Point mutations in a minibinder against diguanylate cyclase

The target is a diguanylate cyclase from Gammaproteobacteria.

Target sequence: MANKESHPLSLAVIDLDHFKQVNDNYGHPAGDLVLQRVVALCQRHIAQVGTLCRWGGEEFVVLLPHMTQQEAYQRMESIRAEIAMHASQPQVTVSIGVVQYQQNESLLHLFNRADQAMYTAKSEGRNKVVGL

Starting binder sequence: GLSFEEKAELMYQKAKERGYKVDRELFAEAMKLNYAFEQHVAPDDSEEELLFRSLLQVLKVFFGESEEVERAAREIAKEVMNA

Predicted structure:
Amino acid sequence: MANKESHPLSLAVIDLDHFKQVNDNYGHPAGDLVLQRVVALCQRHIAQVGTLCRWGGEEFVVLLPHMTQQEAYQRMESIRAEIAMHASQPQVTVSIGVVQYQQNESLLHLFNRADQAMYTAKSEGRNKVVGL
Amino acid sequence: GLSFEEKAELMYQKAKERGYKVDRELFAEAMKLNYAFEQHVAPDDSEEELLFRSLLQVLKVFFGESEEVERAAREIAKEVMNA
Repeated sequence: MANKESHPLSLAVIDLDHFKQVNDNYGHPAGDLVLQRVVALCQRHIAQVGTLCRWGGEEFVVLLPHMTQQEAYQRMESIRAEIAMHASQPQVTVSIGVVQYQQNESLLHLFNRADQAMYTAKSEGRNKVVGL
Repeated sequence: GLSFEEKAELMYQKAKERGYKVDRELFAEAMKLNYAFEQHVAPDDSEEELLFRSLLQVLKVFFGESEEVERAAREIAKEVMNA
């Protein structure tokens, strides 16, 4: 890889912990409100610095241009903490994987690395951010 | 000209016409993500090229890699730029 000044780019994958249980216990309309709340919280942290995408029913992807791994990790940790401490019912937490773009890496490969970090967060107890 | 969101919707319709059926909301989100990525890693490339590569990646995820998928992505990107 050429050692030119490159602009850092990071990507995070965010997944709601136990979201099926939320739907099972409170019904789908309540689950939809939880998703809307998570989106609003994420947007407050992301809208000026990156792109937030909903990838599946309970999975979100965040692209963070001009952020190193450390900067992205801190931003994701702020999101995680705010979601975890939110008083509204139903309560939820998120597991997050965050990675930094490697030169000439495809978006699919970058996403897969973040996805694996997110699954590591789930296997390590959920409600956490894993960076690589 | 058309906004990115309008171009992405047109791309959705043209992909669907060719038999590439994807959930409409998921397609829009995937295009948004891929286009933002392409703008960052290739900021000097033309809008048509960025749209082509973005659509190509979206279609590859759902339908696999093939010359047919690549041709469709290229044709649709050209059509959308001429709309």

All structures and binding outcomes described here are computational predictions, not measurements.

The first candidate carries F37I, in binder helix 2. Modeling suggests that the binder loses much of its affinity for the target. F37 lies against target L9, Y101 and L107, whereas the isoleucine variant cannot be placed reliably. A shorter, branched side chain probably cannot span this hydrophobic patch.

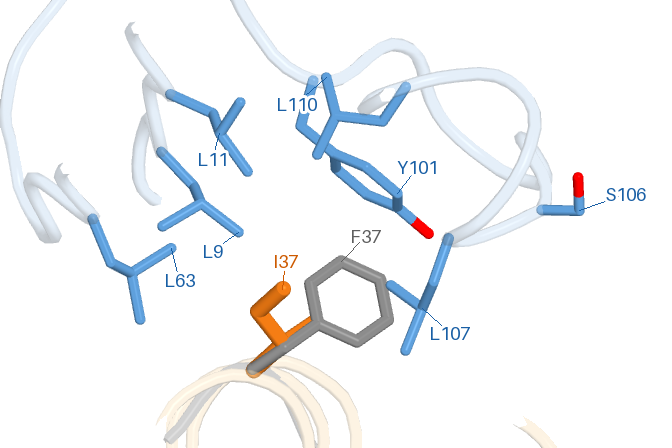
F37I beside target L9, Y101 and L107, with the old side chain gray, the new one orange and target residues blue. These views use one predicted model apiece and draw its polar contacts as dashes; only those that persist from model to model count as bonds in the text.

Next is K32H, also in helix 2; the predicted verdict is detrimental. The lysine runs along target T51 and C53 and hydrogen-bonds to the backbone of target L52. Histidine keeps only the T51 contact, presumably lacking the reach to bond with that strand.

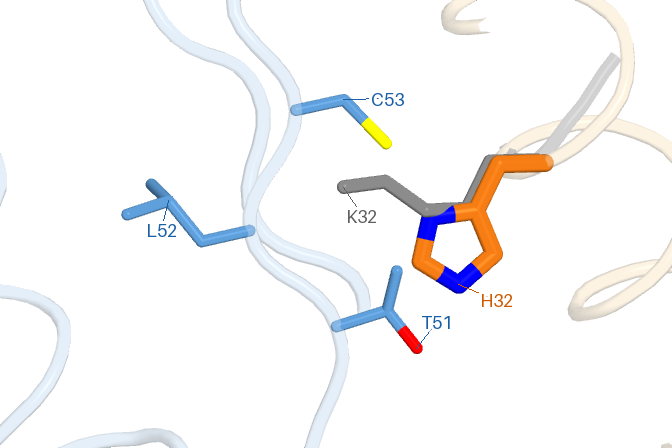
K32H with target T51, L52 and C53.

The A36Y variant's computed affinity is far lower than that of the parent sequence. A36, on helix 2, just grazes target T51 and L63. Tyrosine makes fuller contact with T51, but its ring may be too bulky for the helix to sit close to the target's strands.

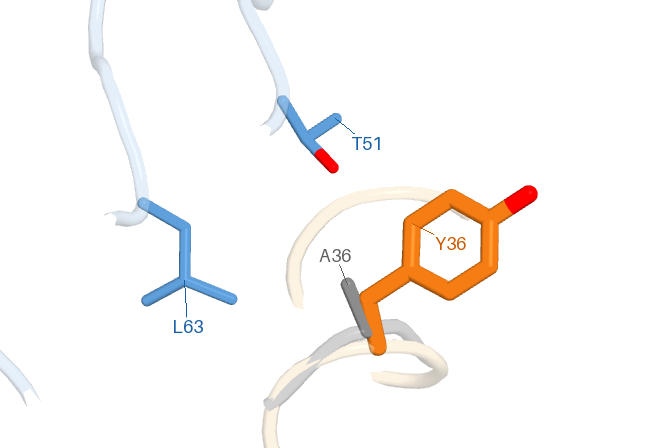
A36Y near target T51 and L63.

With V41I, further along helix 2, modeling suggests that the binder gains affinity. Both side chains rest against target Y101, so the contacts alone do not explain the gain, though the extra carbon may fit the ring more snugly. V41I becomes part of the parent sequence.

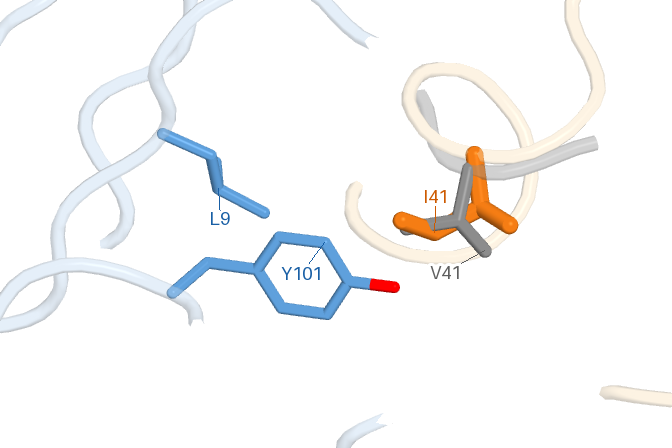
V41I alongside target L9 and Y101.

For F37Y, the computed verdict is strongly detrimental. Phenylalanine's contacts with target L9, Y101 and L107 give way to an uncertain binding mode. Tyrosine adds only a hydroxyl, which suggests that the site lacks either room or a polar partner for it.

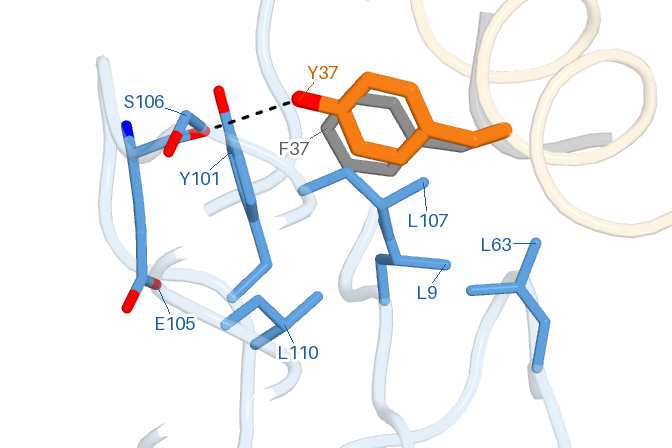
F37Y among target L9, L63, Y101 and L107.

The N34Y candidate is predicted to bind far more weakly than the parent sequence. This helix 2 position touches target L107 as either asparagine or tyrosine, leaving the loss unexplained by the contacts.

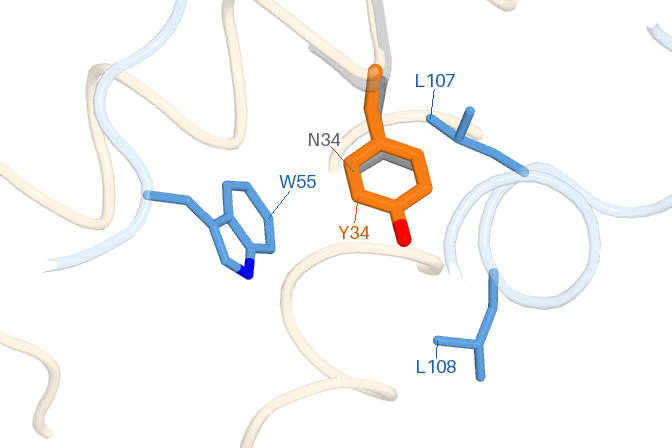
N34Y with target W55, L107 and L108.

Upon E29M, in helix 2, the modeled affinity drops sharply. The glutamate hydrogen-bonds to the backbone of target R54, and with methionine no dependable complex emerges. A thioether is a poor hydrogen-bond acceptor, so the mutation likely removes a polar anchor.

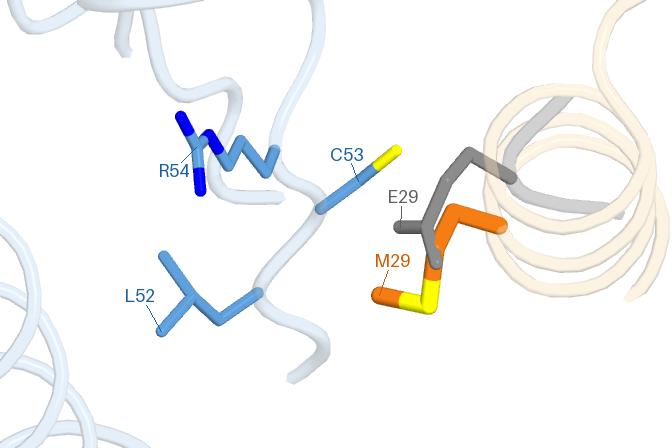
E29M beside target L52, C53 and R54.

H40M, in the same helix, is evaluated next; the prediction is strongly unfavorable. Histidine hydrogen-bonds to the backbone of target H7 and leans on target L9 and P65. Methionine keeps P65 and picks up target L63, but gives up L9 and the hydrogen bond. The new nonpolar contact apparently does not compensate.

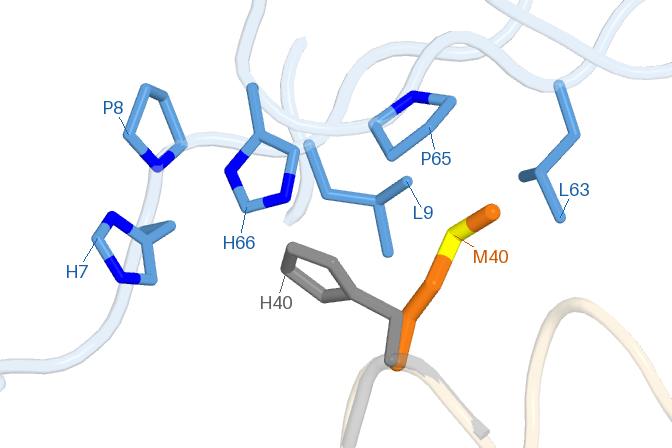
H40M among target H7, L9, L63 and P65.

For the E29K variant, expected affinity is far below that of the parent sequence. Where glutamate bonds to the target R54 backbone, lysine leaves the binder without a well-defined placement. Lysine reverses the charge and cannot accept a hydrogen bond. Since neutral methionine also fares badly, the missing acceptor is the simpler explanation.

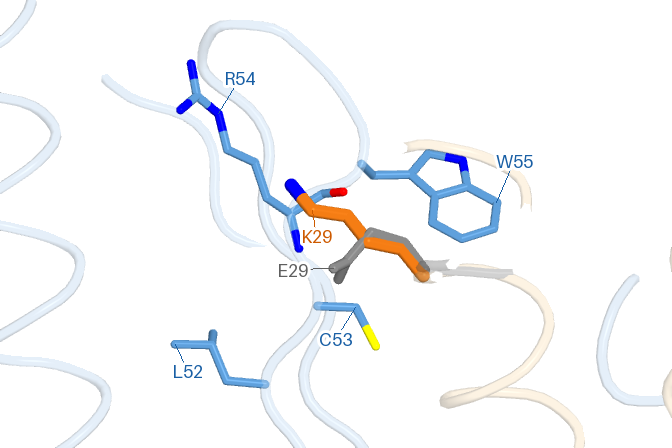
E29K laid onto the earlier design's pose, near target C53, R54 and W55.

Modeling suggests that, upon A36Q, the binder suffers a large loss of affinity. Alanine sits lightly against target T51 and L63, while the glutamine variant has no trustworthy bound arrangement. As with tyrosine, a shortage of space seems likely.

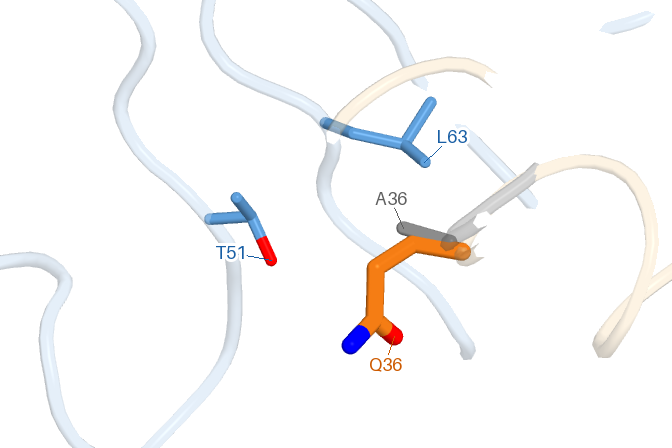
A36Q facing target T51 and L63.

The next candidate is K32Q; its modeled effect is highly detrimental. Glutamine preserves the contacts with target T51 and C53 but loses the hydrogen bond to the target L52 backbone. Elsewhere, binder L26 comes into contact with target W55 and binder L33 loses it. Both replacements for K32 forfeit the backbone bond, which suggests that it matters.

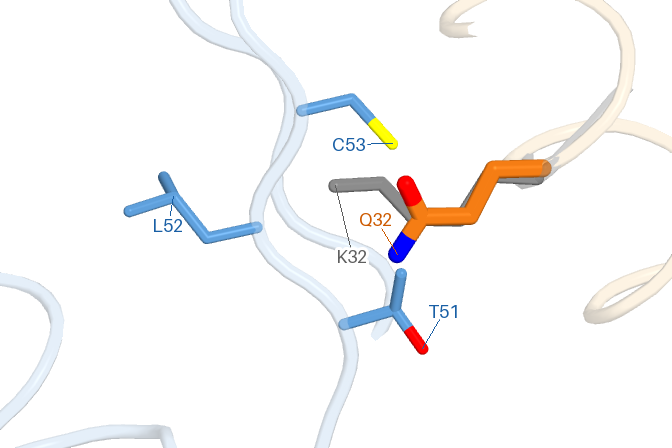
K32Q alongside target T51, L52 and C53.

With E29W, predicted affinity is much lower than in the parent sequence. The variant finds no convincing position on the target, and its bulky indole cannot accept a hydrogen bond as glutamate presumably does from the target R54 backbone. Three quite different replacements now point to a need for that carboxylate.

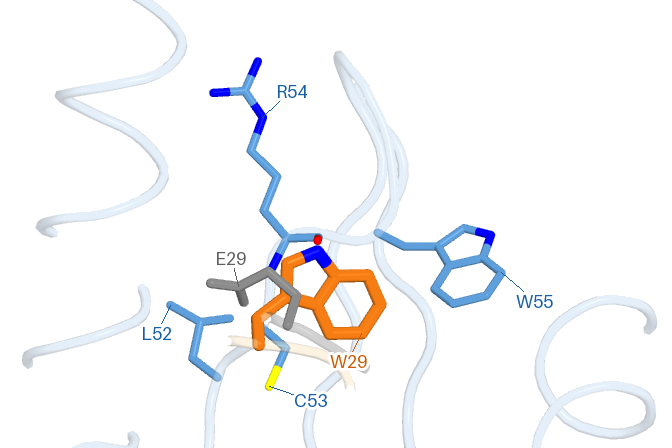
E29W near target C53, R54 and W55.

Upon A36L, modeling indicates a steep fall in affinity. Leucine presses on target T51, where alanine only brushes T51 and L63. Aromatic, polar and aliphatic replacements all do poorly here, so size is probably the shared problem.

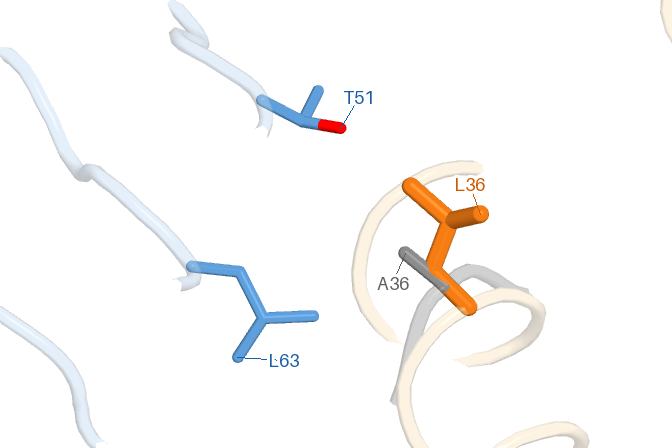
A36L beside target T51 and L63.

For H40R, the predicted verdict is severely detrimental. Histidine bonds to the target H7 backbone and touches target L9 and P65, but the arginine complex is too uncertain to interpret. The long, charged side chain may be unable to position its hydrogen-bond donors in this partly nonpolar spot.

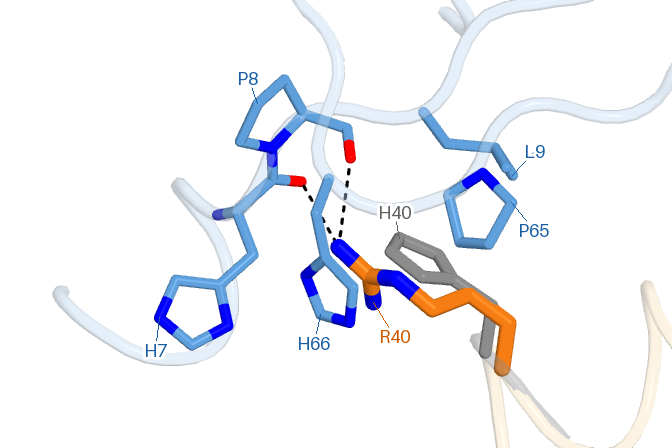
H40R with target H7, L9 and P65.

The V61R variant, mutated in binder helix 3, has a higher computed affinity than the parent sequence. The valine makes no consistent contact with the target, whereas arginine reaches target W55. Arginine often pairs well with tryptophan through stacking and cation–π attraction, which may account for the gain. V61R is carried forward with V41I.

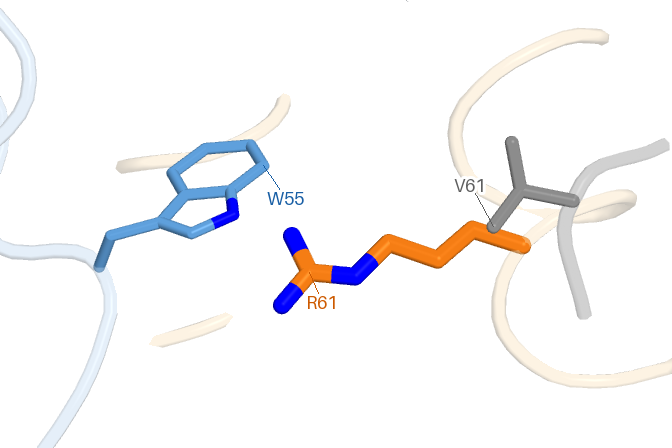
Binder mutation V61R beside target W55.

Modeling suggests that L33Q, in helix 2, costs the binder a great deal of affinity. Leucine nestles among target C53, W55, V61 and L107, and with glutamine the binding mode becomes unclear. Burying a polar amide in this hydrophobic pocket is probably costly.

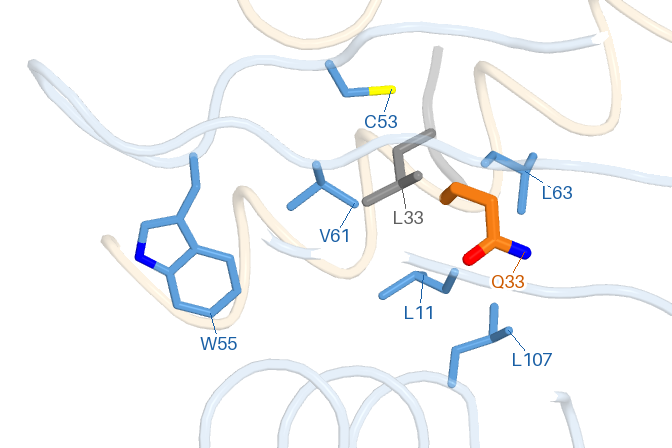
L33Q among target C53, W55, V61 and L107.

H40Q is evaluated next; the predicted verdict is beneficial. Histidine rests against target H7 and bonds to its backbone. Glutamine gives up that packing but still hydrogen-bonds to H7 and keeps target L9 and P65, while binder F37 gains contacts with target S106 and L110. Unlike methionine or arginine, glutamine offers a neutral polar group with roughly histidine's reach, which may let the helix settle better. The mutation is kept.

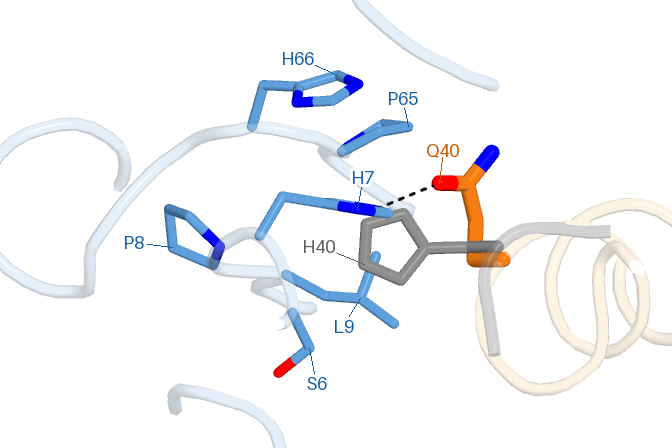
H40Q alongside target H7, L9 and P65.

The best design overall combines V41I, V61R and H40Q. It is predicted to bind far better than the starting binder, with a confidently modeled interface.

Final binder sequence: GLSFEEKAELMYQKAKERGYKVDRELFAEAMKLNYAFEQQIAPDDSEEELLFRSLLQVLKRFFGESEEVERAAREIAKEVMNA

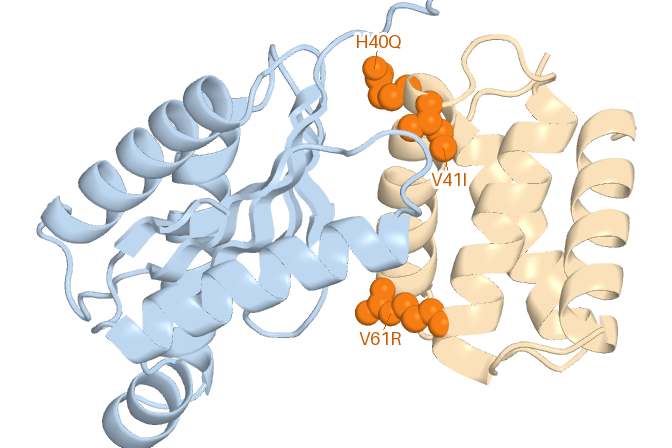
The whole final complex, with the target pale blue, the binder pale orange and the side chains that differ from the start as orange spheres.

The predictions favor a binder that lays helix 2 across the target's strands, with a hydrophobic center. They prefer leucine at binder position 33, in the pocket formed by target C53, W55, V61 and L107, and phenylalanine at 37, against target L9, L63, Y101, S106, L107 and L110. At binder position 41, isoleucine suits target Y101 better than valine does.

Around that center, they favor polar side chains of the right reach: binder E29 bonding to the target R54 backbone, binder K32 to the target L52 backbone, and binder Q40 to target H7. From helix 3, binder R61 extends the interface to target W55, lying against it and, in the final model, also bonding to its backbone.

On the binder, the predictions argue against enlarging A36, placing tyrosine at 34, putting a polar amide at 33, or replacing F37 with isoleucine or even tyrosine. They also disfavor methionine or arginine at 40, and mutations that give up the backbone hydrogen bonds made by E29 and K32.